The target is Tail protein: MPITSTAEARNIMNNMAYEGIVAGAIQFVGDEKLTVPEGNIDWCRVQITHVVGNQETLANFNGVRRYNRTGTIIVQCFAPLSDRGFSRAEALAEQAVKVYEGKAGAGGIWFRNVRSVEVGAADGWHQFNAIAEFDYSIKR

The starting antibody Fv, numbered sequentially along each chain: VH: EVQLLESGGGLVQPGGSLRLSCAASGFTISKYIMSWVRQAPGKGLEWVSAIGRRVGTTYYADSVKGRFTISRDNSKNTLYLQMNSLRAEDTAVYYCAKVDHSRFRGYFWGQGTLVTVSS VL: DIQMTQSPSSLSASVGDRVTITCRASQSIVILLNWYQQKPGKAPKLLIYAADSLESGVPSRFSGSGSGTDFTLTISSLQPEDFATYYCQQLFTISFTFGQGTKVEIK

Predicted starting complex, target first:
Amino acid sequence: MPITSTAEARNIMNNMAYEGIVAGAIQFVGDEKLTVPEGNIDWCRVQITHVVGNQETLANFNGVRRYNRTGTIIVQCFAPLSDRGFSRAEALAEQAVKVYEGKAGAGGIWFRNVRSVEVGAADGWHQFNAIAEFDYSIKR
Amino acid sequence: EVQLLESGGGLVQPGGSLRLSCAASGFTISKYIMSWVRQAPGKGLEWVSAIGRRVGTTYYADSVKGRFTISRDNSKNTLYLQMNSLRAEDTAVYYCAKVDHSRFRGYFWGQGTLVTVSS
Amino acid sequence: DIQMTQSPSSLSASVGDRVTITCRASQSIVILLNWYQQKPGKAPKLLIYAADSLESGVPSRFSGSGSGTDFTLTISSLQPEDFATYYCQQLFTISFTFGQGTKVEIK
């Protein structure tokens, strides 16, 4: 099934996180205001950033063109400072790595350089990030 | 508060079909990963199927793939397991389970419903 | 799917004994391992979550340890009500697979 918009691609990648990460809450950076959850929960925030788009090919047969899109997805994973929060934040990030690692393209999206990174502790949370680079083509 | 009530178990012949239901109360079913787990008499726990939250992507154990279908009806707050082409080895107590996302606590379990597949 | 292997399959023990049950995952699950107790005719009951965290209302004689692939449940002084079957479960991937169980019987 071909991808027809960056919004569709963003929805696919967000849904992959929502399906595969067992967190108390998952927030998606976009049009919504983001809040820090209250209480003793582990949670994630998904941020998708596209790089400036480029046309991969000129017009082909029947006028259909392909447009390459690339970018980065970051899943920020948080757990409270107390009670093993470091390991739980790490576990969330590793779940997120598993979500994107080796996934040839729900809808033709490819992920590479999928990794988890320790960020540290701040503002009451231990934090790890899962980071992946993606690319896909839009046909129109 | 949180309750899971399974129903629809019973006696069925090999090759037959059966639909299990799990009525949920105290929470909105579409906000949680829901699972079916079974236990054959005198045997261990076996994960059978899961349905993801929101979009509802479905997952199956290899032993049931192609024969069983997990689904939910959000208007009735009910989880289902459609079981087709039943075999004797499908005889088990079937548990409905809600995933507790908080701090990786795993399952909140229903009471279970018995399915017996025999001639 | 992640395979979970428990050891031993069964054991016999006396009241007051220290009991140790192990669980090995086929790949790293970090700390995403739960332990359940099940008595005949009942649904499983959560004992330990996230490898070593004791569920509310569970006696302190139960403890869990481990990370990565190797995990242990310990009962420090076995009580009459602890004769049951114990299961580990991974929560790293959505298939949430279980170990085959360990039956603890009275000697």
């Amino acid at each position: 099934m071909p991808i027809t918009s960056t919004a569709e691609a963003r929805n696919i990648m967000n849904n992959m996180a929502y399906e595969g990460i067992v967190a108390g809450a998952i927030q998606f950076v976009g049009d919504e205001k983001l809040t820090v959850p209250e209480g003793n929960i582990d949670w994630c925030r998904v941020q998708i950033t596209h790089v400036v788009g480029n046309q991969e090919t000129l017009a082909n047969f029947n006028g259909v063109r392909r447009y390459n899109r690339t970018g980065t997805i970051i899943v920020q994973c948080f757990a409270p400072l107390s009670d093993r929060g470091f390991s739980r934040a790490e576990a969330l990030a590793e779940q997120a790595v598993k979500v994107y690692e080796g996934k040839a393209g729900a809808g033709g999206i490819w992920f590479r350089n999928v990794r988890s990174v320790e960020v540290g502790a701040a503002d009451g949370w231990h934090q790890f990030n899962a980071i992946a680079e993606f690319d896909y083509s839009i046909k129109r | 508060e949180v309750q899971l009530l399974e129903s629809g178990g019973g006696l069925v012949q090999p090759g037959g079909s059966l639909r299990l239901s799990c009525a949920a109360s105290g929470f909105t079913i579409s906000k949680y990963i829901m699972s079916w787990v079974r236990q054959a008499p005198g045997k261990g726990l076996e994960w059978v199927s899961a349905i993801g939250r929101r979009v509802g992507t479905t997952y199956y154990a290899d032993s049931v793939k192609g024969r069983f279908t997990i689904s939910r009806d959000n208007s009735k707050n009910t989880l289902y397991l459609q079981m087709n082409s039943l075999r004797a080895e499908d005889t088990a107590v079937y548990y409905c389970a809600k995933v507790d996302h908080s701090r990786f606590r795993g399952y909140f379990w229903g009471q279970g419903t018995l399915v017996t597949v025999s001639s | 799917d992640i395979q979970m292997t428990q050891s031993p399959s069964s054991l016999s023990a006396s009241v007051g004994d220290r009991v140790t049950i192990t669980c090995r995952a086929s790949q790293s699950i970090v700390i995403l391992l739960n332990w359940y107790q099940q008595k005949p005719g009942k649904a499983p009951k959560l004992l330990i979550y996230a490898a070593d965290s004791l569920e509310s209302g569970v006696p302190s004689r139960f403890s869990g340890s481990g990370s990565g692939t190797d995990f242990t449940l310990t009962i420090s002084s076995l009580q009459p009500e602890d004769f049951a079957t114990y299961y580990c479960q991974q929560l790293f991937t959505i298939s949430f697979t279980f170990g085959q169980g360990t039956k603890v019987e009275i000697k």

All structures and binding effects here are model predictions, and experiments might show something different.

## Mutant 1

What do heavy-chain H101Q and light-chain V30Y do together? Computed binding stays about level, so the starting design remains the reference. Gln101 keeps histidine's contact with target Val22 and adds a backbone hydrogen bond to Gly24. Tyr30 hydrogen-bonds to target Glu94 but loses valine's packing against Glu90 and Ala91, so gains and losses may cancel.

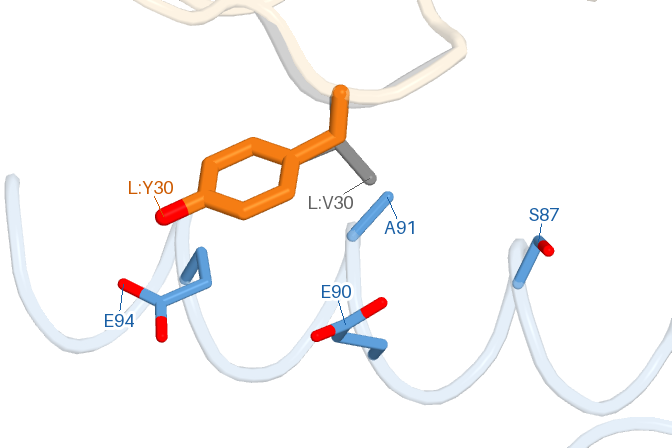
Light-chain V30Y, old side chain gray and new orange, beside target Glu90, Ala91 and Glu94 in blue. Throughout, dashed lines are the polar contacts of just the one model drawn; some don't hold up in repeat predictions, and the text doesn't count them.

## Mutant 2

How does heavy-chain V55G/H101Q/R105K fare? Computed binding goes up, making this the reference. Gly55 gives up valine's contact with target Asn15, while heavy-chain Arg53 and Arg54 gain backbone hydrogen bonds to target Glu19, perhaps because glycine frees the loop. Gln101 again bonds to target Gly24 and also meets Ala23. Neither residue at 105 makes steady contact. No single change can take the credit.

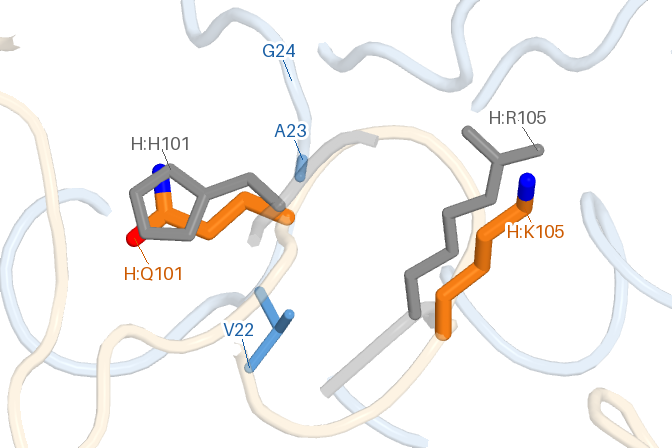
Heavy-chain H101Q/R105K with target Val22, Ala23 and Gly24.

## Mutant 3

What follows from heavy-chain R53D with light-chain F96Q? Computed binding goes down sharply, and both are discarded. The mutant cannot be placed reliably. In the reference, Arg53 hydrogen-bonds to the target backbone at Tyr18, Ile21 and Ala23, which a short, negative aspartate probably cannot do. Phe96 only grazes target Val22, but its replacement may also matter.

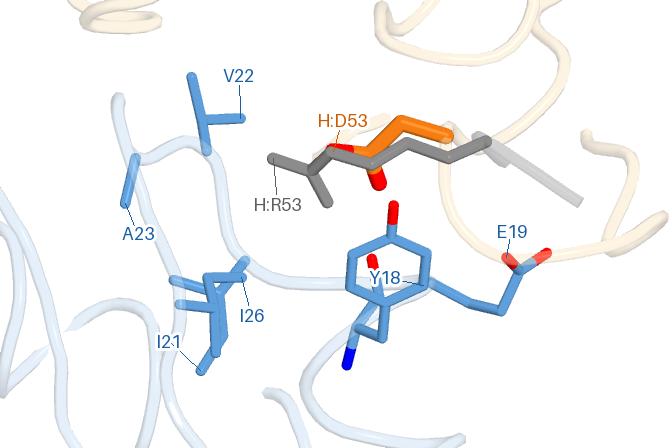
Heavy-chain R53D laid onto the reference pose, with target Tyr18, Ile21 and Ala23.

## Mutant 4

What about heavy-chain D100E with light-chain I94N? Computed binding goes up, and both join the reference. Where Ile94 rests against target Gly20, Asn94 hydrogen-bonds to its backbone, plausibly a better match for an exposed peptide group. Position 100 goes from brushing target Val22 to no lasting contact, and its share of the gain is unknown.

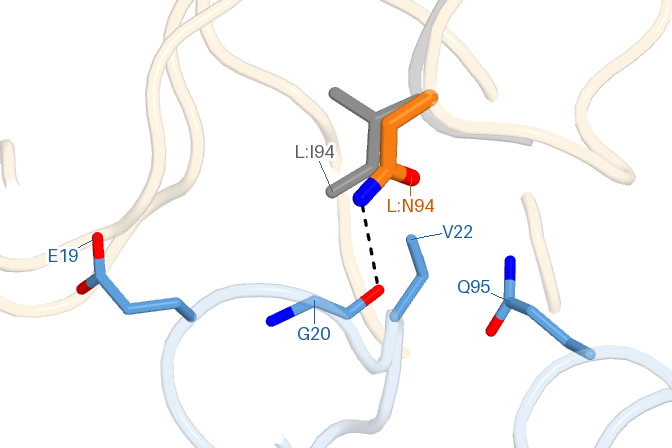
Light-chain I94N with target Glu19, Gly20 and Val22.

## Mutant 5

Where does heavy-chain K31M with light-chain F92K lead? Computed binding goes far down, so the reference stands. Phe92 lies against target Glu94 and Lys98 and bonds through its backbone to Gln95. Lys92 trades all this for a salt bridge to Glu94, apparently a poor exchange. Position 31 only skims target Tyr18 with either side chain.

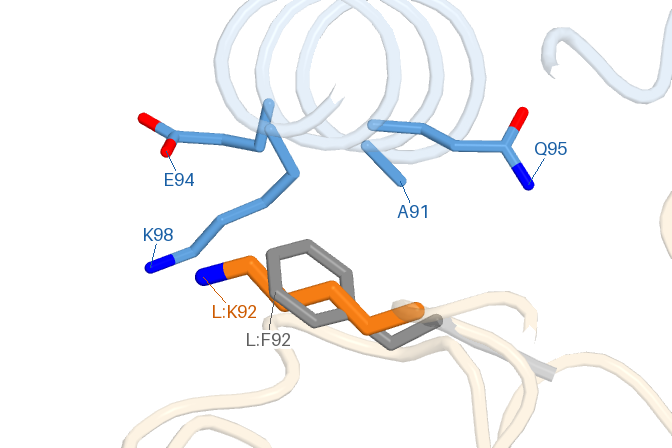
Light-chain F92K with target Glu94, Gln95 and Lys98.

## Mutant 6

How does heavy-chain I33F combine with light-chain D52N/F96L? Computed binding goes down steeply, and none is kept. Phe33 presses more closely than isoleucine on target Glu19 through Val22. However, Asn52 reduces the salt bridge with target Arg84 to a hydrogen bond, and Leu96 loses Val22. Heavy-chain Arg103 also loses its salt bridge to target Asp83. These losses may outweigh the added packing.

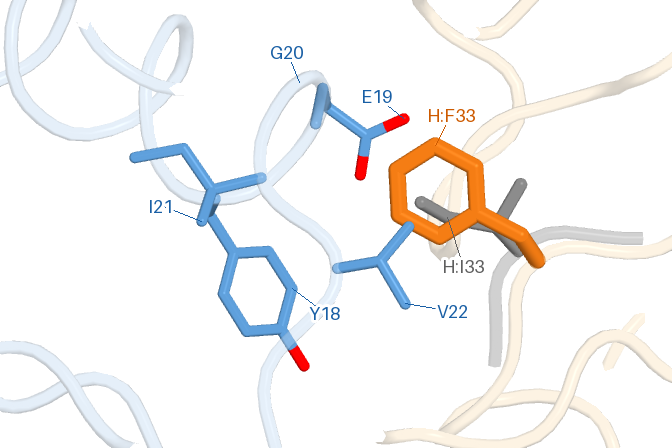
Heavy-chain I33F with target Tyr18 through Val22.

## Mutant 7

What happens with heavy-chain Q101S and light-chain I31N? Computed binding goes down heavily, leaving the reference in place. No dependable pose emerges. Gln101 normally sits against target Val22 and Ala23, and Ile31 against target Ser87 and Arg88, so a shorter serine and a more polar asparagine may sacrifice useful packing.

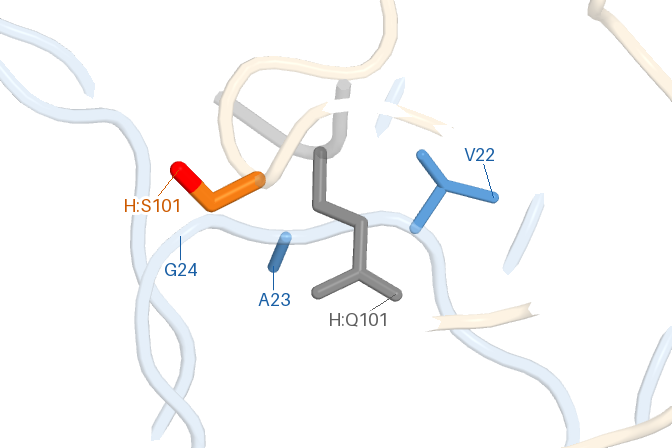
Heavy-chain Q101S overlaid on the reference pose, with target Val22, Ala23 and Gly24.

## Mutant 8

What does light-chain F92Y/F96Y do? Computed binding is essentially unchanged, and the reference keeps both phenylalanines. Tyr92 preserves the packing against target Glu94 and Lys98 and adds a hydrogen bond to Glu94, while Tyr96 eases away from target Val22. Taken with the earlier lysine, this suggests that position 92 suits an aromatic ring.

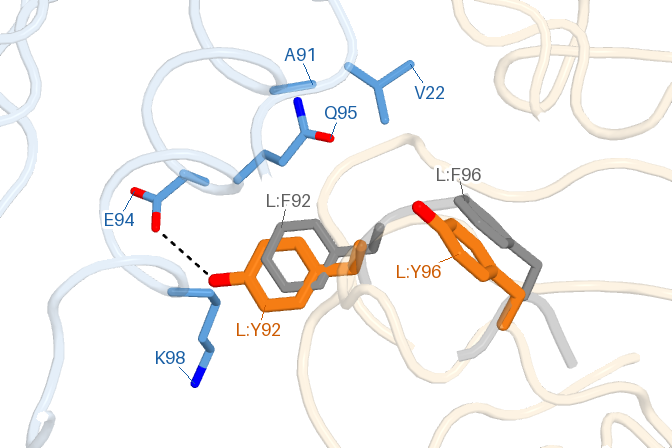
Light-chain F92Y/F96Y with target Val22, Glu94 and Lys98.

## Mutant 9

How does heavy-chain Q101F/S102T turn out? Computed binding goes down a long way, and the pair is dropped. Phe101 covers target Val22 through Gly24 but lacks glutamine's backbone bond to Gly24, and Thr102 loses serine's contact with target Ile41. The salt bridge from heavy-chain Arg103 to target Asp83 also disappears, suggesting that added bulk shifts the loop.

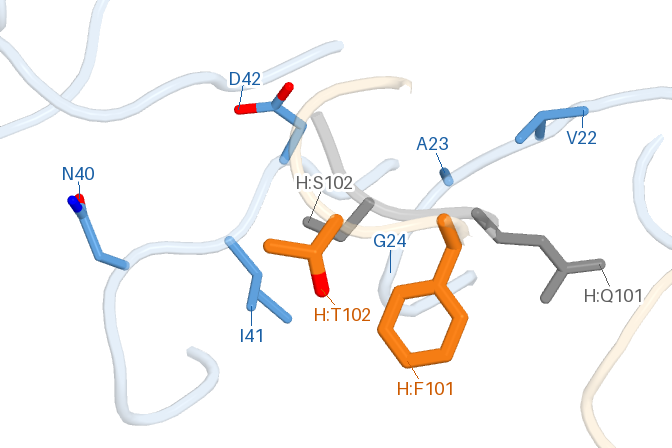
Heavy-chain Q101F/S102T with target Val22, Gly24 and Ile41.

## Mutant 10

What comes of heavy-chain R54A with light-chain L91T? Computed binding goes down markedly, so neither carries forward. Ala54 keeps the backbone bond to target Glu19 but lacks arginine's hydrogen bond to Asn15 and packing against Tyr18. Thr91 loses leucine's backbone bond to target Gln95. Either loss could contribute.

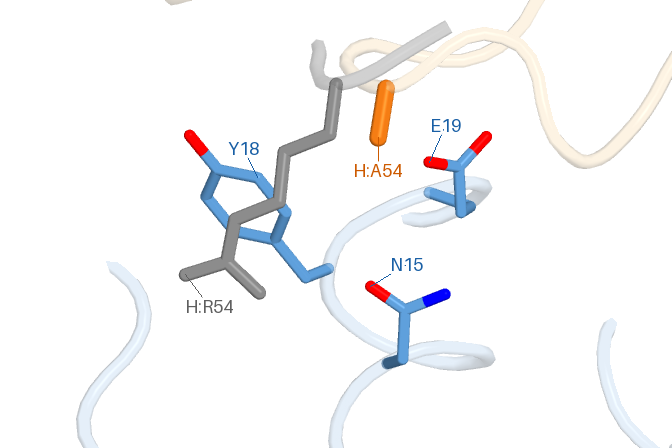
Heavy-chain R54A with target Asn15, Tyr18 and Glu19.

## Mutant 11

What is the effect of light-chain V30Y/Y49Q? Computed binding goes up, and this mutant becomes the reference. Tyr30 retains valine's contacts with target Ala91 and Glu94, reaches Glu90 and hydrogen-bonds to Glu94. Gln49 just brushes target Arg84, where tyrosine had no stable contact, and neighboring light-chain Ala50 gains a backbone bond to that arginine. Tyr30's broader packing may help, but V30Y also appears in the neutral first mutant, so context seems to matter.

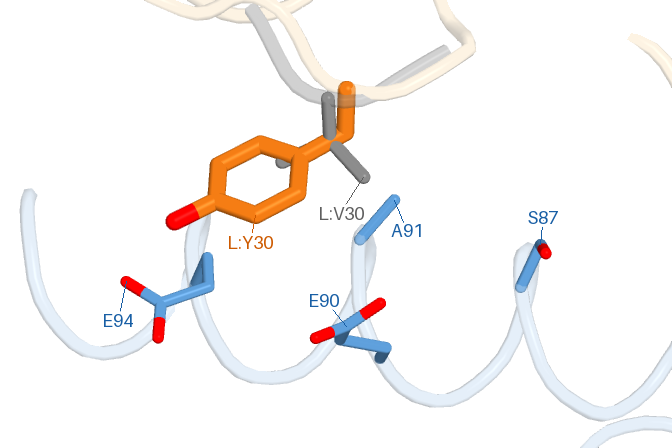
Light-chain V30Y with target Ser87, Glu90, Ala91 and Glu94.

## Mutant 12

How do heavy-chain G52Y and light-chain L91V fare? Computed binding goes down sharply, and the reference holds. The mutant's placement is uncertain. Gly52 lies just within reach of target Glu19, where a tyrosine may not fit, and valine might disturb the backbone bond from Leu91 to target Gln95.

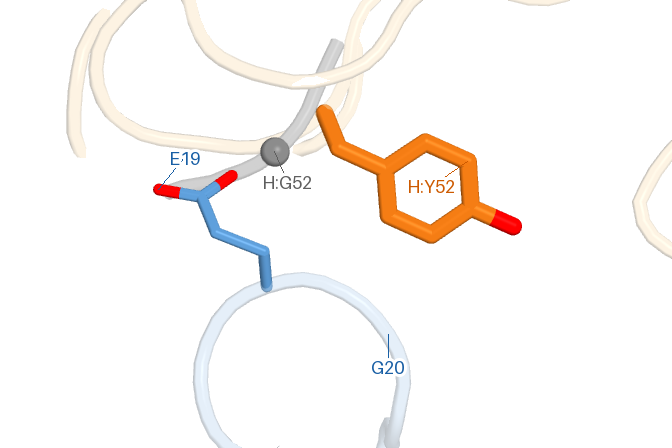
Heavy-chain G52Y with target Glu19 and Gly20.

## Mutant 13

What does heavy-chain R53L/S102A bring? Computed binding goes far down, and both are set aside. There is no trustworthy pose, but leucine cannot supply arginine's side-chain hydrogen bonds to the target backbone at Tyr18 and Ile21. Ser102 only lightly touches target Gly24, Ile41 and Asp42, making the loss of Arg53 the likelier, though unproven, cause.

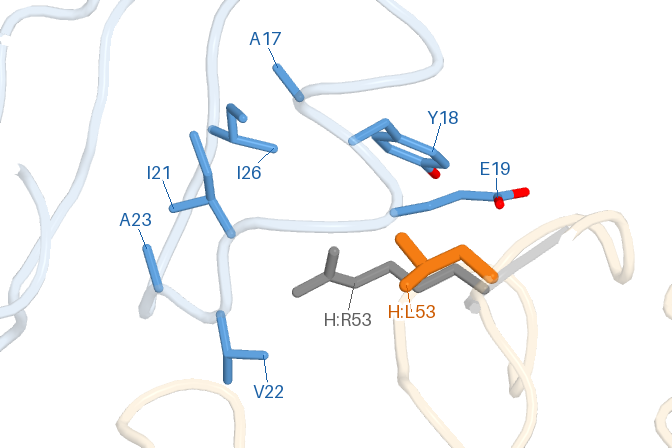
Heavy-chain R53L with target Tyr18, Glu19 and Ile21.

## Mutant 14

What results from heavy-chain I33R with light-chain D52Y? Computed binding goes down steeply, and neither is adopted. The model settles on no clear complex. Arginine may crowd the spot where Ile33 meets target Gly20, and tyrosine removes the charge that pairs Asp52 with target Arg84.

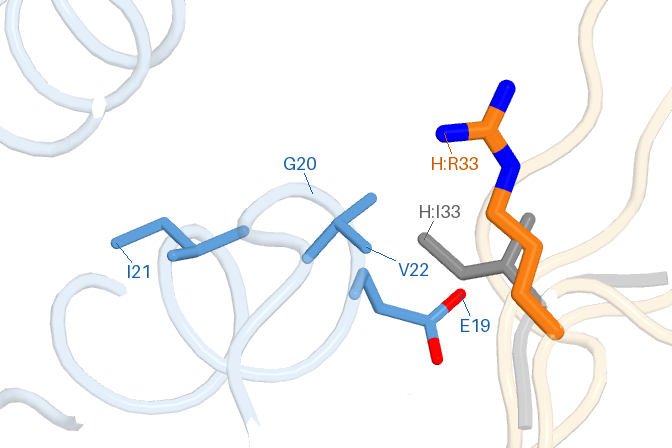
Heavy-chain I33R placed on the reference pose, with target Glu19 through Val22.

## What the target wants

The best design is mutant 11, with computed binding far above the start. It carries heavy-chain V55G/D100E/H101Q/R105K and light-chain V30Y/Y49Q/I94N.

Its sequence: VH: EVQLLESGGGLVQPGGSLRLSCAASGFTISKYIMSWVRQAPGKGLEWVSAIGRRGGTTYYADSVKGRFTISRDNSKNTLYLQMNSLRAEDTAVYYCAKVEQSRFKGYFWGQGTLVTVSS VL: DIQMTQSPSSLSASVGDRVTITCRASQSIYILLNWYQQKPGKAPKLLIQAADSLESGVPSRFSGSGSGTDFTLTISSLQPEDFATYYCQQLFTNSFTFGQGTKVEIK

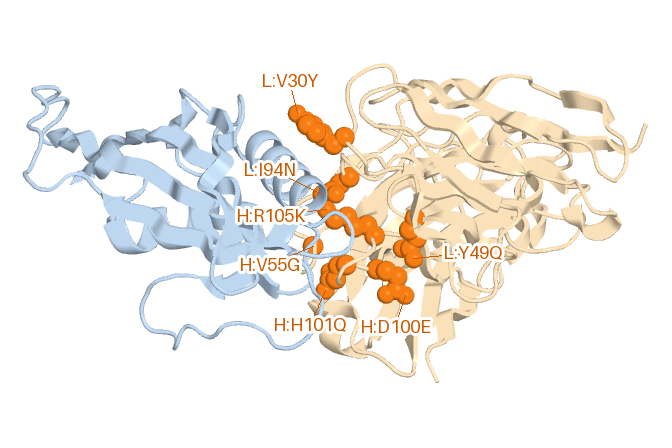
The whole final complex, target pale blue and binder pale orange, with side chains that differ from the start as orange spheres.

The predictions favor hydrogen bonds to the target backbone from Tyr18 to Gly24, supplied by heavy-chain Arg53 and Gln101 and light-chain Asn94. Nearby, they favor heavy-chain Arg54 reaching target Asn15, with glycines at heavy-chain 52 and 55. Around target Glu94, they favor aromatic rings at light-chain 30 and 92. Opposite charges complete the interface: light-chain Asp52 with target Arg84, and heavy-chain Arg103 with target Asp83.

They argue against replacing heavy-chain Arg53 or Arg54, adding bulk at heavy-chain 33, 52 or 101, shortening heavy-chain Gln101, neutralizing light-chain Asp52, or putting valine or threonine at light-chain 91 or lysine at 92. Every mutant combines changes, so each single-position preference remains an inference.